Swapping side chains on a minibinder for a hemerythrin domain

The target is a hemerythrin domain-containing protein from Rhizobiaceae.

Target sequence: MAQKGNLSGRPEQETITPLSRAEKDFPKLDWLRRAHTEQLALCRELEEIADSLPSNVNRQKCIYAAKALGPVIRGAHHYEETVLFPWIEHRTGQRARSETLERLRFEHFEDECFAEELTDALLKVGSGNPVNMEAVGYMLRGFFEATRRHIAFESDCLLEELENEQTH

Starting minibinder: SSDVTSEEAKELLKAYVVELKARRPKNNEEIAEAVLEKFGEVGPYVVRAAVRMYYRLAELSLEDRIRVLMIVDSR

Here is the predicted structure of the unmutated complex.
């Protein structure tokens, strides 16, 4: 089955491809750690692209990064919002965690919009189409810095709870 | 604020951005000043989201969006 993301593209809660049974049963801690690792690897690739602008850009690397942005970012967010966040809410029941999860949902919305815009910019760079390289560099740094901060905050909020669950 | 759902926050941002566009700010600095006055104490994610929504609603260039972001990020 093809992974979601590349043709459907938009964040509409009820049109997202449902997770398979195997994905829902996969250990939540392992899933989240893999998703964060994948996002951080993408951030390193984006940082390398930003450092290469304007004169040393690898166009093929831009195309690969552009194609990865949607699936990596939306894939992680979809699992978190449909599996992890509901699980956390049911376990804890605390209002403060609900406010934290709503902040994470808002960050997902903003970062997905950013990823779509960055995808378009990187495809222009990769195809050799004219684009303001200083603007692309600013977008790249804004995105990977925001993603790293999001992951760090999410880890502080969620991984310790998931680890405590497993050690029980 | 901390009691607002993400969907409510999106609606509040959209309503503000529509109002801001109707005021016809003259340049990128007026846009940045307005957004910072409204949301600066809420936090940088909300400020950046407002800039993105404004740029899309007003059909501004990517370059204009980046100029506004540079102003708000510097403050």
């Amino acid at each position: 089955m093809a992974q979601k993301g590349n043709l459907s593209g938009r964040p509409e809660q009820e049109t997202i491809t449902p997770l398979s049974r195997a994905e829902k049963d996969f250990p939540k801690l392992d899933w989240l750690r893999r998703a964060h690792t994948e996002q951080l690897a993408l951030c390193r690739e984006l940082e390398e692209i930003a450092d290469s602008l304007p004169s040393n850009v690898n166009r093929q690397k831009c195309i690969y990064a552009a194609k990865a942005l949607g699936p990596v970012i939306r894939g992680a967010h979809h699992y978190e919002e449909t599996v992890l966040f509901p699980w956390i809410e049911h376990r804890t029941g605390q209002r403060a965690r609900s406010e934290t999860l709503e902040r994470l949902r808002f960050e997902h919305f903003e970062d997905e919009c950013f990823a779509e815009e960055l995808t378009d910019a990187l495809l222009k760079v990769g195809s050799g189409n004219p684009v303001n390289m200083e603007a692309v560099g600013y977008m790249l740094r804004g995105f990977f810095e925001a993603t790293r901060r999001h992951i760090a905050f999410e880890s502080d909020c969620l991984l310790e709870e998931l680890e405590n669950e497993q050690t029980h | 604020s901390s009691d607002v759902t993400s969907e409510e926050a999106k609606e509040l941002l959209k309503a503000y951005v529509v109002e801001l566009k109707a005021r016809r700010p003259k340049n990128n600095e007026e846009i940045a000043e307005a957004v910072l006055e409204k949301f600066g104490e809420v936090g940088p994610y909300v400020v950046r989201a407002a800039v993105r929504m404004y740029y899309r609603l007003a059909e501004l260039s990517l370059e204009d969006r980046i100029r506004v972001l540079m102003i708000v990020d510097s403050r």

Every structure here is computed rather than measured, so read each effect on binding as a prediction.

The first variant, Met70Arg, is predicted to bind far more weakly than the starting design, our initial baseline. Met70, on the binder's fourth helix, rests against the target's Tyr138, and with arginine there the binder has no reliable placement. Methionine is flexible and nonpolar, and probably suits this aromatic ring better than a charged side chain does. The swap is dropped.

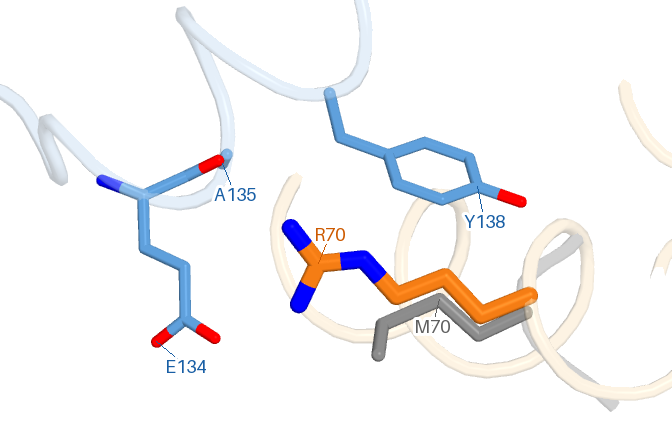
Met70Arg laid onto the earlier pose, with the old side chain in gray, the new one in orange, and target residues Glu134, Ala135 and Tyr138 in blue. Only one of the repeated predictions is pictured each time, with dashes for its possible hydrogen bonds; a bond that most other predictions lack is treated as absent in the text.

With Ser6Ala, predicted binding is reduced. Ser6, on the binder's first helix, lies against the target's Arg105 and Phe106 and hydrogen bonds to its Glu102 through both backbone and side chain. Alanine keeps the packing and the backbone bond but has no hydroxyl. In this pose, that loss seems to outweigh a new salt bridge between binder Arg48 and target Glu110. The baseline keeps serine.

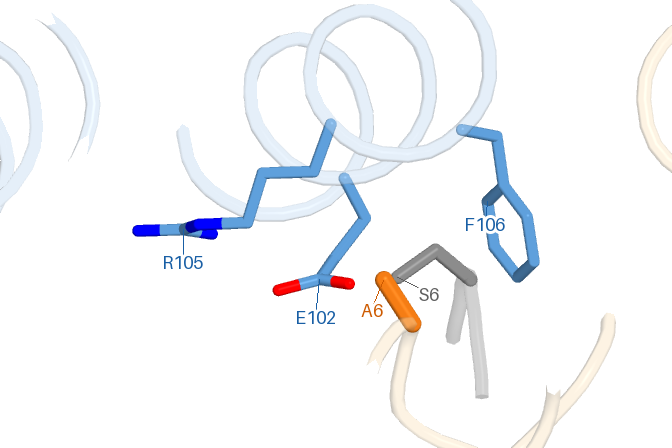
Ser6Ala beside target residues Glu102, Arg105 and Phe106.

Ala49Val is predicted to impair binding severely. Ala49 sits on the binder's third helix, against target Phe106, and the valine variant finds no convincing pose. Valine branches close to the backbone, so it may crowd a spot where a lone methyl lets the helices approach closely. Alanine stays.

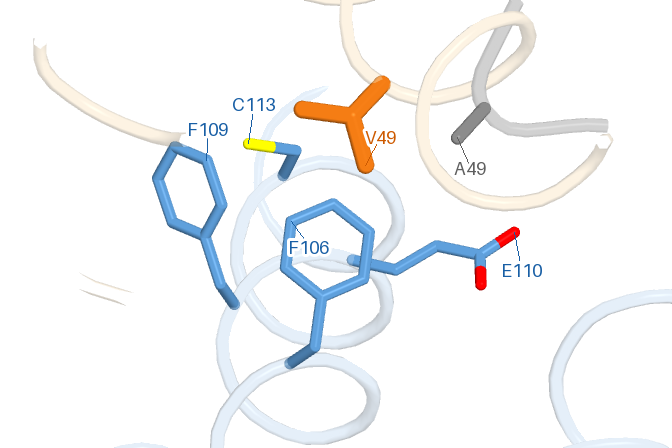
Ala49Val with target residues Phe106, Phe109, Glu110 and Cys113.

Glu63Gln is expected to reduce affinity sharply. The binder's Glu63, on helix 4, hydrogen bonds to target Asn132. Glutamine could in principle do the same, yet the modelled docking becomes uncertain. The charge may matter, but this contact alone does not explain so large an effect. The baseline is unchanged.

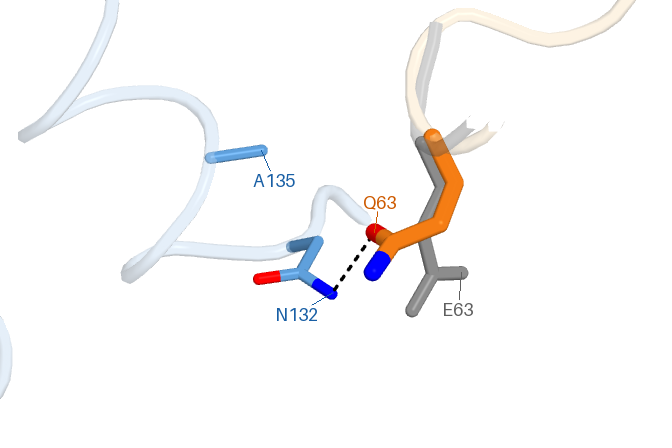
Glu63Gln near the target's Asn132 and Ala135.

Back on helix 1, Ser6Gln makes the modelled interface deteriorate badly, and it is set aside. Serine fits against the target's Glu102, Arg105 and Phe106, whereas glutamine leaves no dependable pose to inspect. Both are polar, so the likelier problem is length: this position seems to need a small side chain.

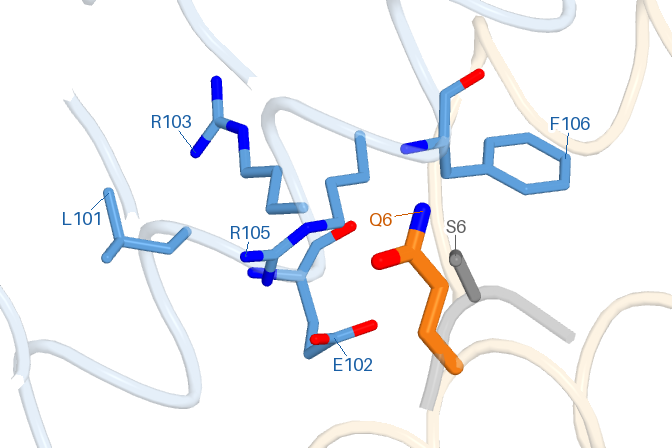
Ser6Gln laid onto the earlier pose, among target residues including Glu102, Arg105 and Phe106.

The Met70Leu variant is predicted to bind much more weakly. Leucine preserves the nonpolar character of the binder residue facing target Tyr138, but the complex is no longer placed with confidence. Taken with the arginine result, this suggests that methionine's reach or unbranched shape matters too. Met70 remains.

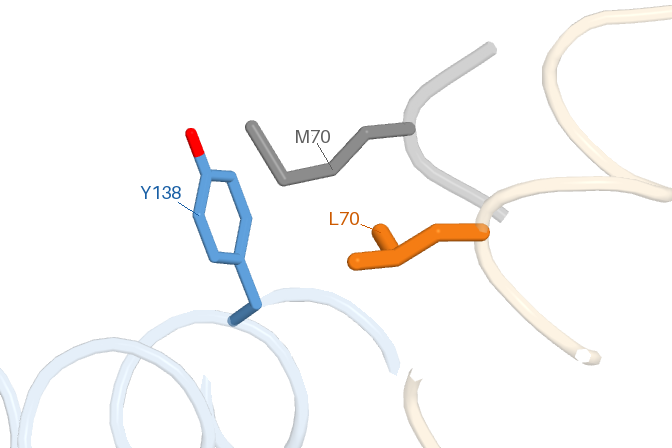
Met70Leu next to the target's Tyr138.

With Tyr45Asn, predicted binding is greatly reduced. Tyr45, on the binder's third helix, spreads over the target's Glu107, Glu110 and Asp111 and hydrogen bonds to that aspartate. Asparagine is probably too short to cover the same surface. It gives no trustworthy pose and is not kept.

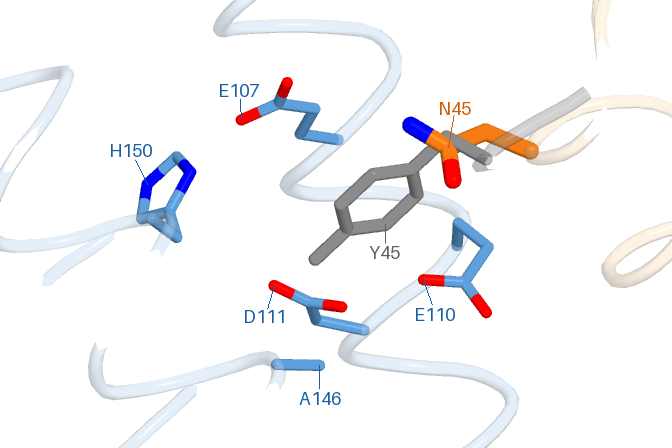
Tyr45Asn with target residues Glu107, Glu110, Asp111, Ala146 and His150.

Arg65Gln is predicted to impair binding heavily. From helix 4, the binder's Arg65 forms a salt bridge with target Glu117. Glutamine is shorter and neutral, so it cannot supply that charge pair, which may be why the binder's position becomes uncertain. Arginine is retained.

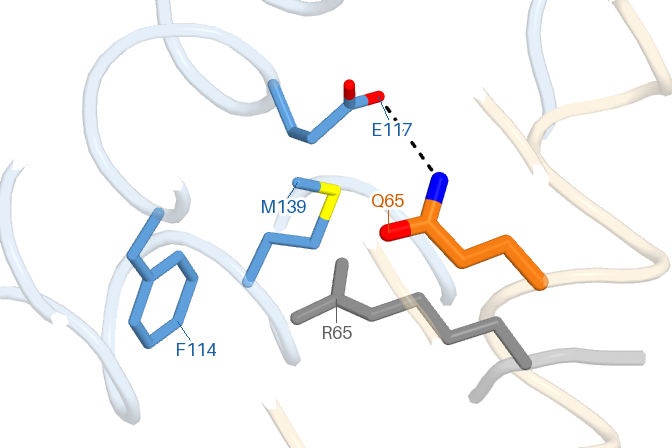
Arg65Gln alongside the target's Phe114, Glu117 and Met139.

Tyr45Arg is expected to reduce affinity by a wide margin. A positive charge looks like a natural partner for the target's Glu107, Glu110 and Asp111, yet no reliable complex emerges. Since neither asparagine nor arginine can stand in, tyrosine's broad, flat ring may count for more here than polarity or charge. The baseline keeps it.

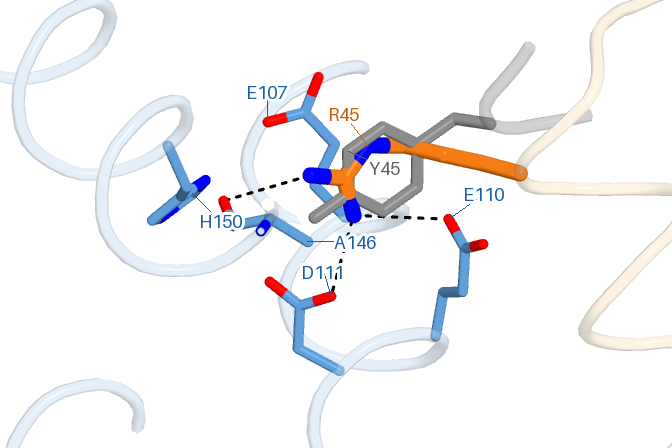
Tyr45Arg facing target residues that include Glu107, Glu110 and Asp111.

The modelled interface deteriorates sharply with Arg48Tyr. In the starting design, Arg48 on binder helix 3 only grazes the target's Glu110, Phe114 and Gly142, so its contacts do little to explain why the variant lacks a settled pose. A rigid ring may fit poorly, or positive charge near the glutamate may help even at a distance. The swap is discarded.

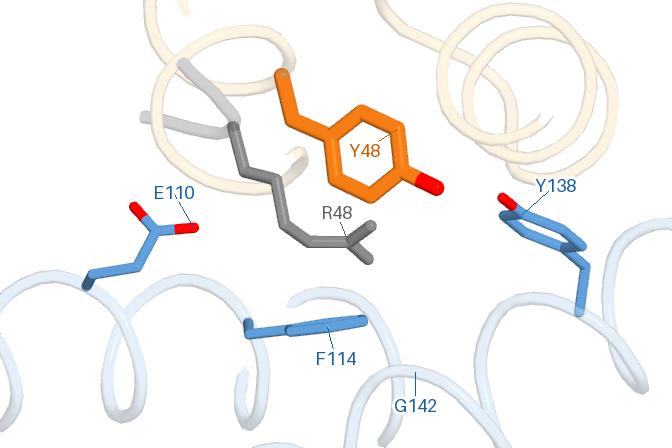
Arg48Tyr laid onto the earlier pose, with target residues Glu110, Phe114, Tyr138 and Gly142.

Leu13Val is predicted to improve binding. Leu13, on the binder's first helix, only brushes target Phe106, while valine settles against target Phe109 and the whole pose shifts. The binder's Val42 and Tyr45 now meet target Phe106 in place of binder Ala9 and Lys10, and Tyr45 moves its hydrogen bond from the target's Asp111 to its Glu107. The shorter side chain appears to let the binder seat itself better around the two aromatic rings. This variant becomes the baseline.

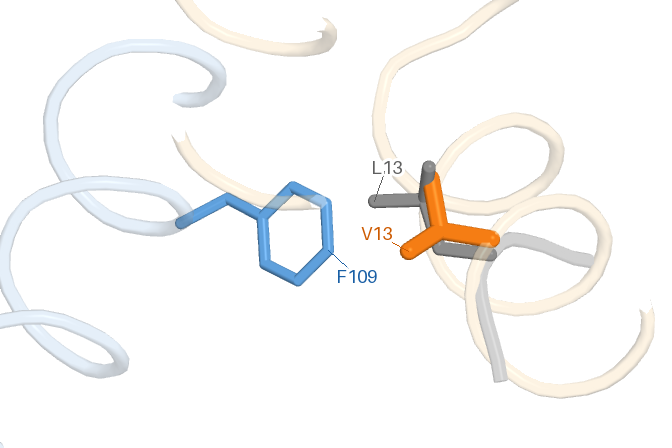
Leu13Val beside target Phe109, with the old binder laid onto the new pose.

Adding Val4Ser gives a variant predicted to bind far more weakly. Val4, in the loop before binder helix 1, makes only glancing contact with target Phe106, and serine makes no consistent contact at all. The backbone hydrogen bond from binder Ser6 to target Glu102 also disappears, which suggests that valine helps position the start of the helix. Val4 stays.

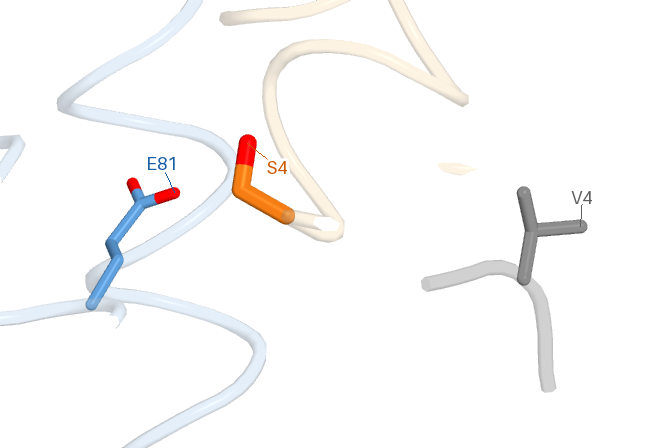
Val4Ser and target Glu81, with the old binder laid onto the new pose.

With Arg52Trp, predicted binding is drastically reduced. Arg52, on binder helix 3, forms salt bridges with the target's Glu110 and Glu117 while lying along its Cys113 and Phe114. Tryptophan offers bulk but cannot pair with those acids, a plausible reason why it yields no credible pose. The swap is not carried forward.

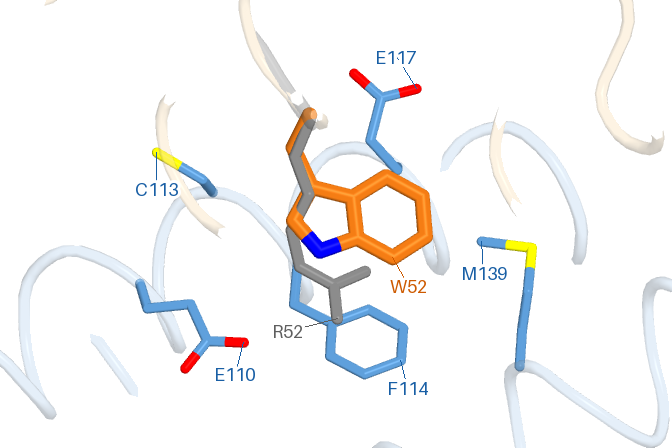
Arg52Trp among target residues Glu110, Cys113, Phe114, Glu117 and Met139.

Arg48His is expected to reduce affinity greatly. In the current baseline, binder Arg48 leans on target Glu110 and forms a salt bridge with it. Histidine still touches that glutamate and hydrogen bonds to it, but is mostly uncharged at neutral pH. Together with the tyrosine result, this points to a need for a long, positive side chain, and arginine is kept.

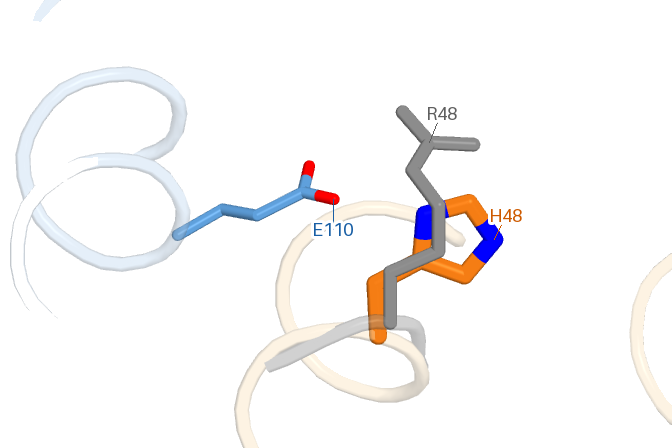
Arg48His next to the target's Glu110.

Ser6Ala, now made on top of Leu13Val, is predicted to bind much more tightly. In the shifted pose, binder Ser6 already lacks its side-chain hydrogen bond to target Glu102, so removing the hydroxyl probably costs little. Alanine keeps the backbone bond and the packing against the target's Arg105 and Phe106, although binder Tyr45 loses touch with target Glu110. The contacts do not account for the size of the gain, but shedding an unpaired polar group and favoring the helix could both contribute. The same swap can evidently have opposite effects in different poses, and this time it joins the baseline.

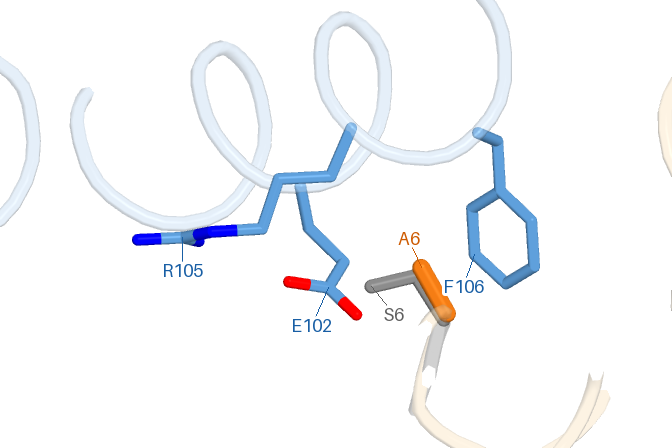
Ser6Ala with the target's Glu102, Arg105 and Phe106.

With Tyr55Ala, the modelled interface improves. Tyr55, on binder helix 3, presses against target Glu117, which alanine hardly reaches. Less contact is not an obvious advantage, but that glutamate also pairs with the binder's Arg52 and Arg65, and removing the ring may give those salt bridges more room. The swap is kept.

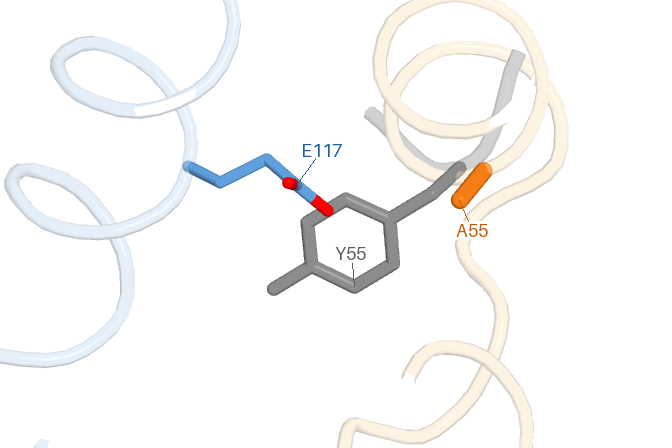
Tyr55Ala beside target Glu117.

The best design overall is Ser6Ala + Leu13Val + Tyr55Ala. It has a confidently modelled interface and is predicted to bind far more tightly than the start.

Final sequence: SSDVTAEEAKELVKAYVVELKARRPKNNEEIAEAVLEKFGEVGPYVVRAAVRMYARLAELSLEDRIRVLMIVDSR

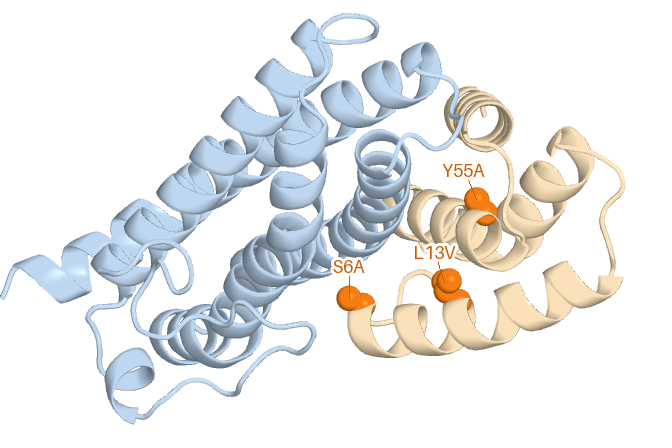
The whole final complex, with the target in pale blue, the binder in pale orange and the side chains that differ from the start as orange spheres.

Against this target, the predictions favor a binder that fits closely around the target's Phe106 and Phe109. The binder's Ala6, Val42, Tyr45 and Val46 cover the first ring, and its Lys10, Val13, Ala49 and Met53 cover the second. Compact side chains do best at binder positions 6, 13 and 49, with alanine preferred at 6 only once Val13 is present. Position 45 favors tyrosine, which combines a broad ring with a hydrogen bond.

The target's acidic residues call for arginines. Binder Arg48 and Arg52 pair with target Glu110, binder Arg52 and Arg65 with target Glu117, and binder Arg56 with target Glu116 and Asp120. Beside this network, alanine is preferred to tyrosine at binder position 55. Further along, the binder's nonpolar Leu62 and Ile66 cover the target's Val131, Ala135, Tyr138 and Met139.

The predictions argue against adding bulk at binder positions 6 and 49, removing the ring at 45, or giving up the positive charge at 48, 52 or 65. They also counsel care with the binder's Val4, Glu63 and Met70: none is a main contact in the final interface, yet every swap tried at these positions sharply reduces predicted binding.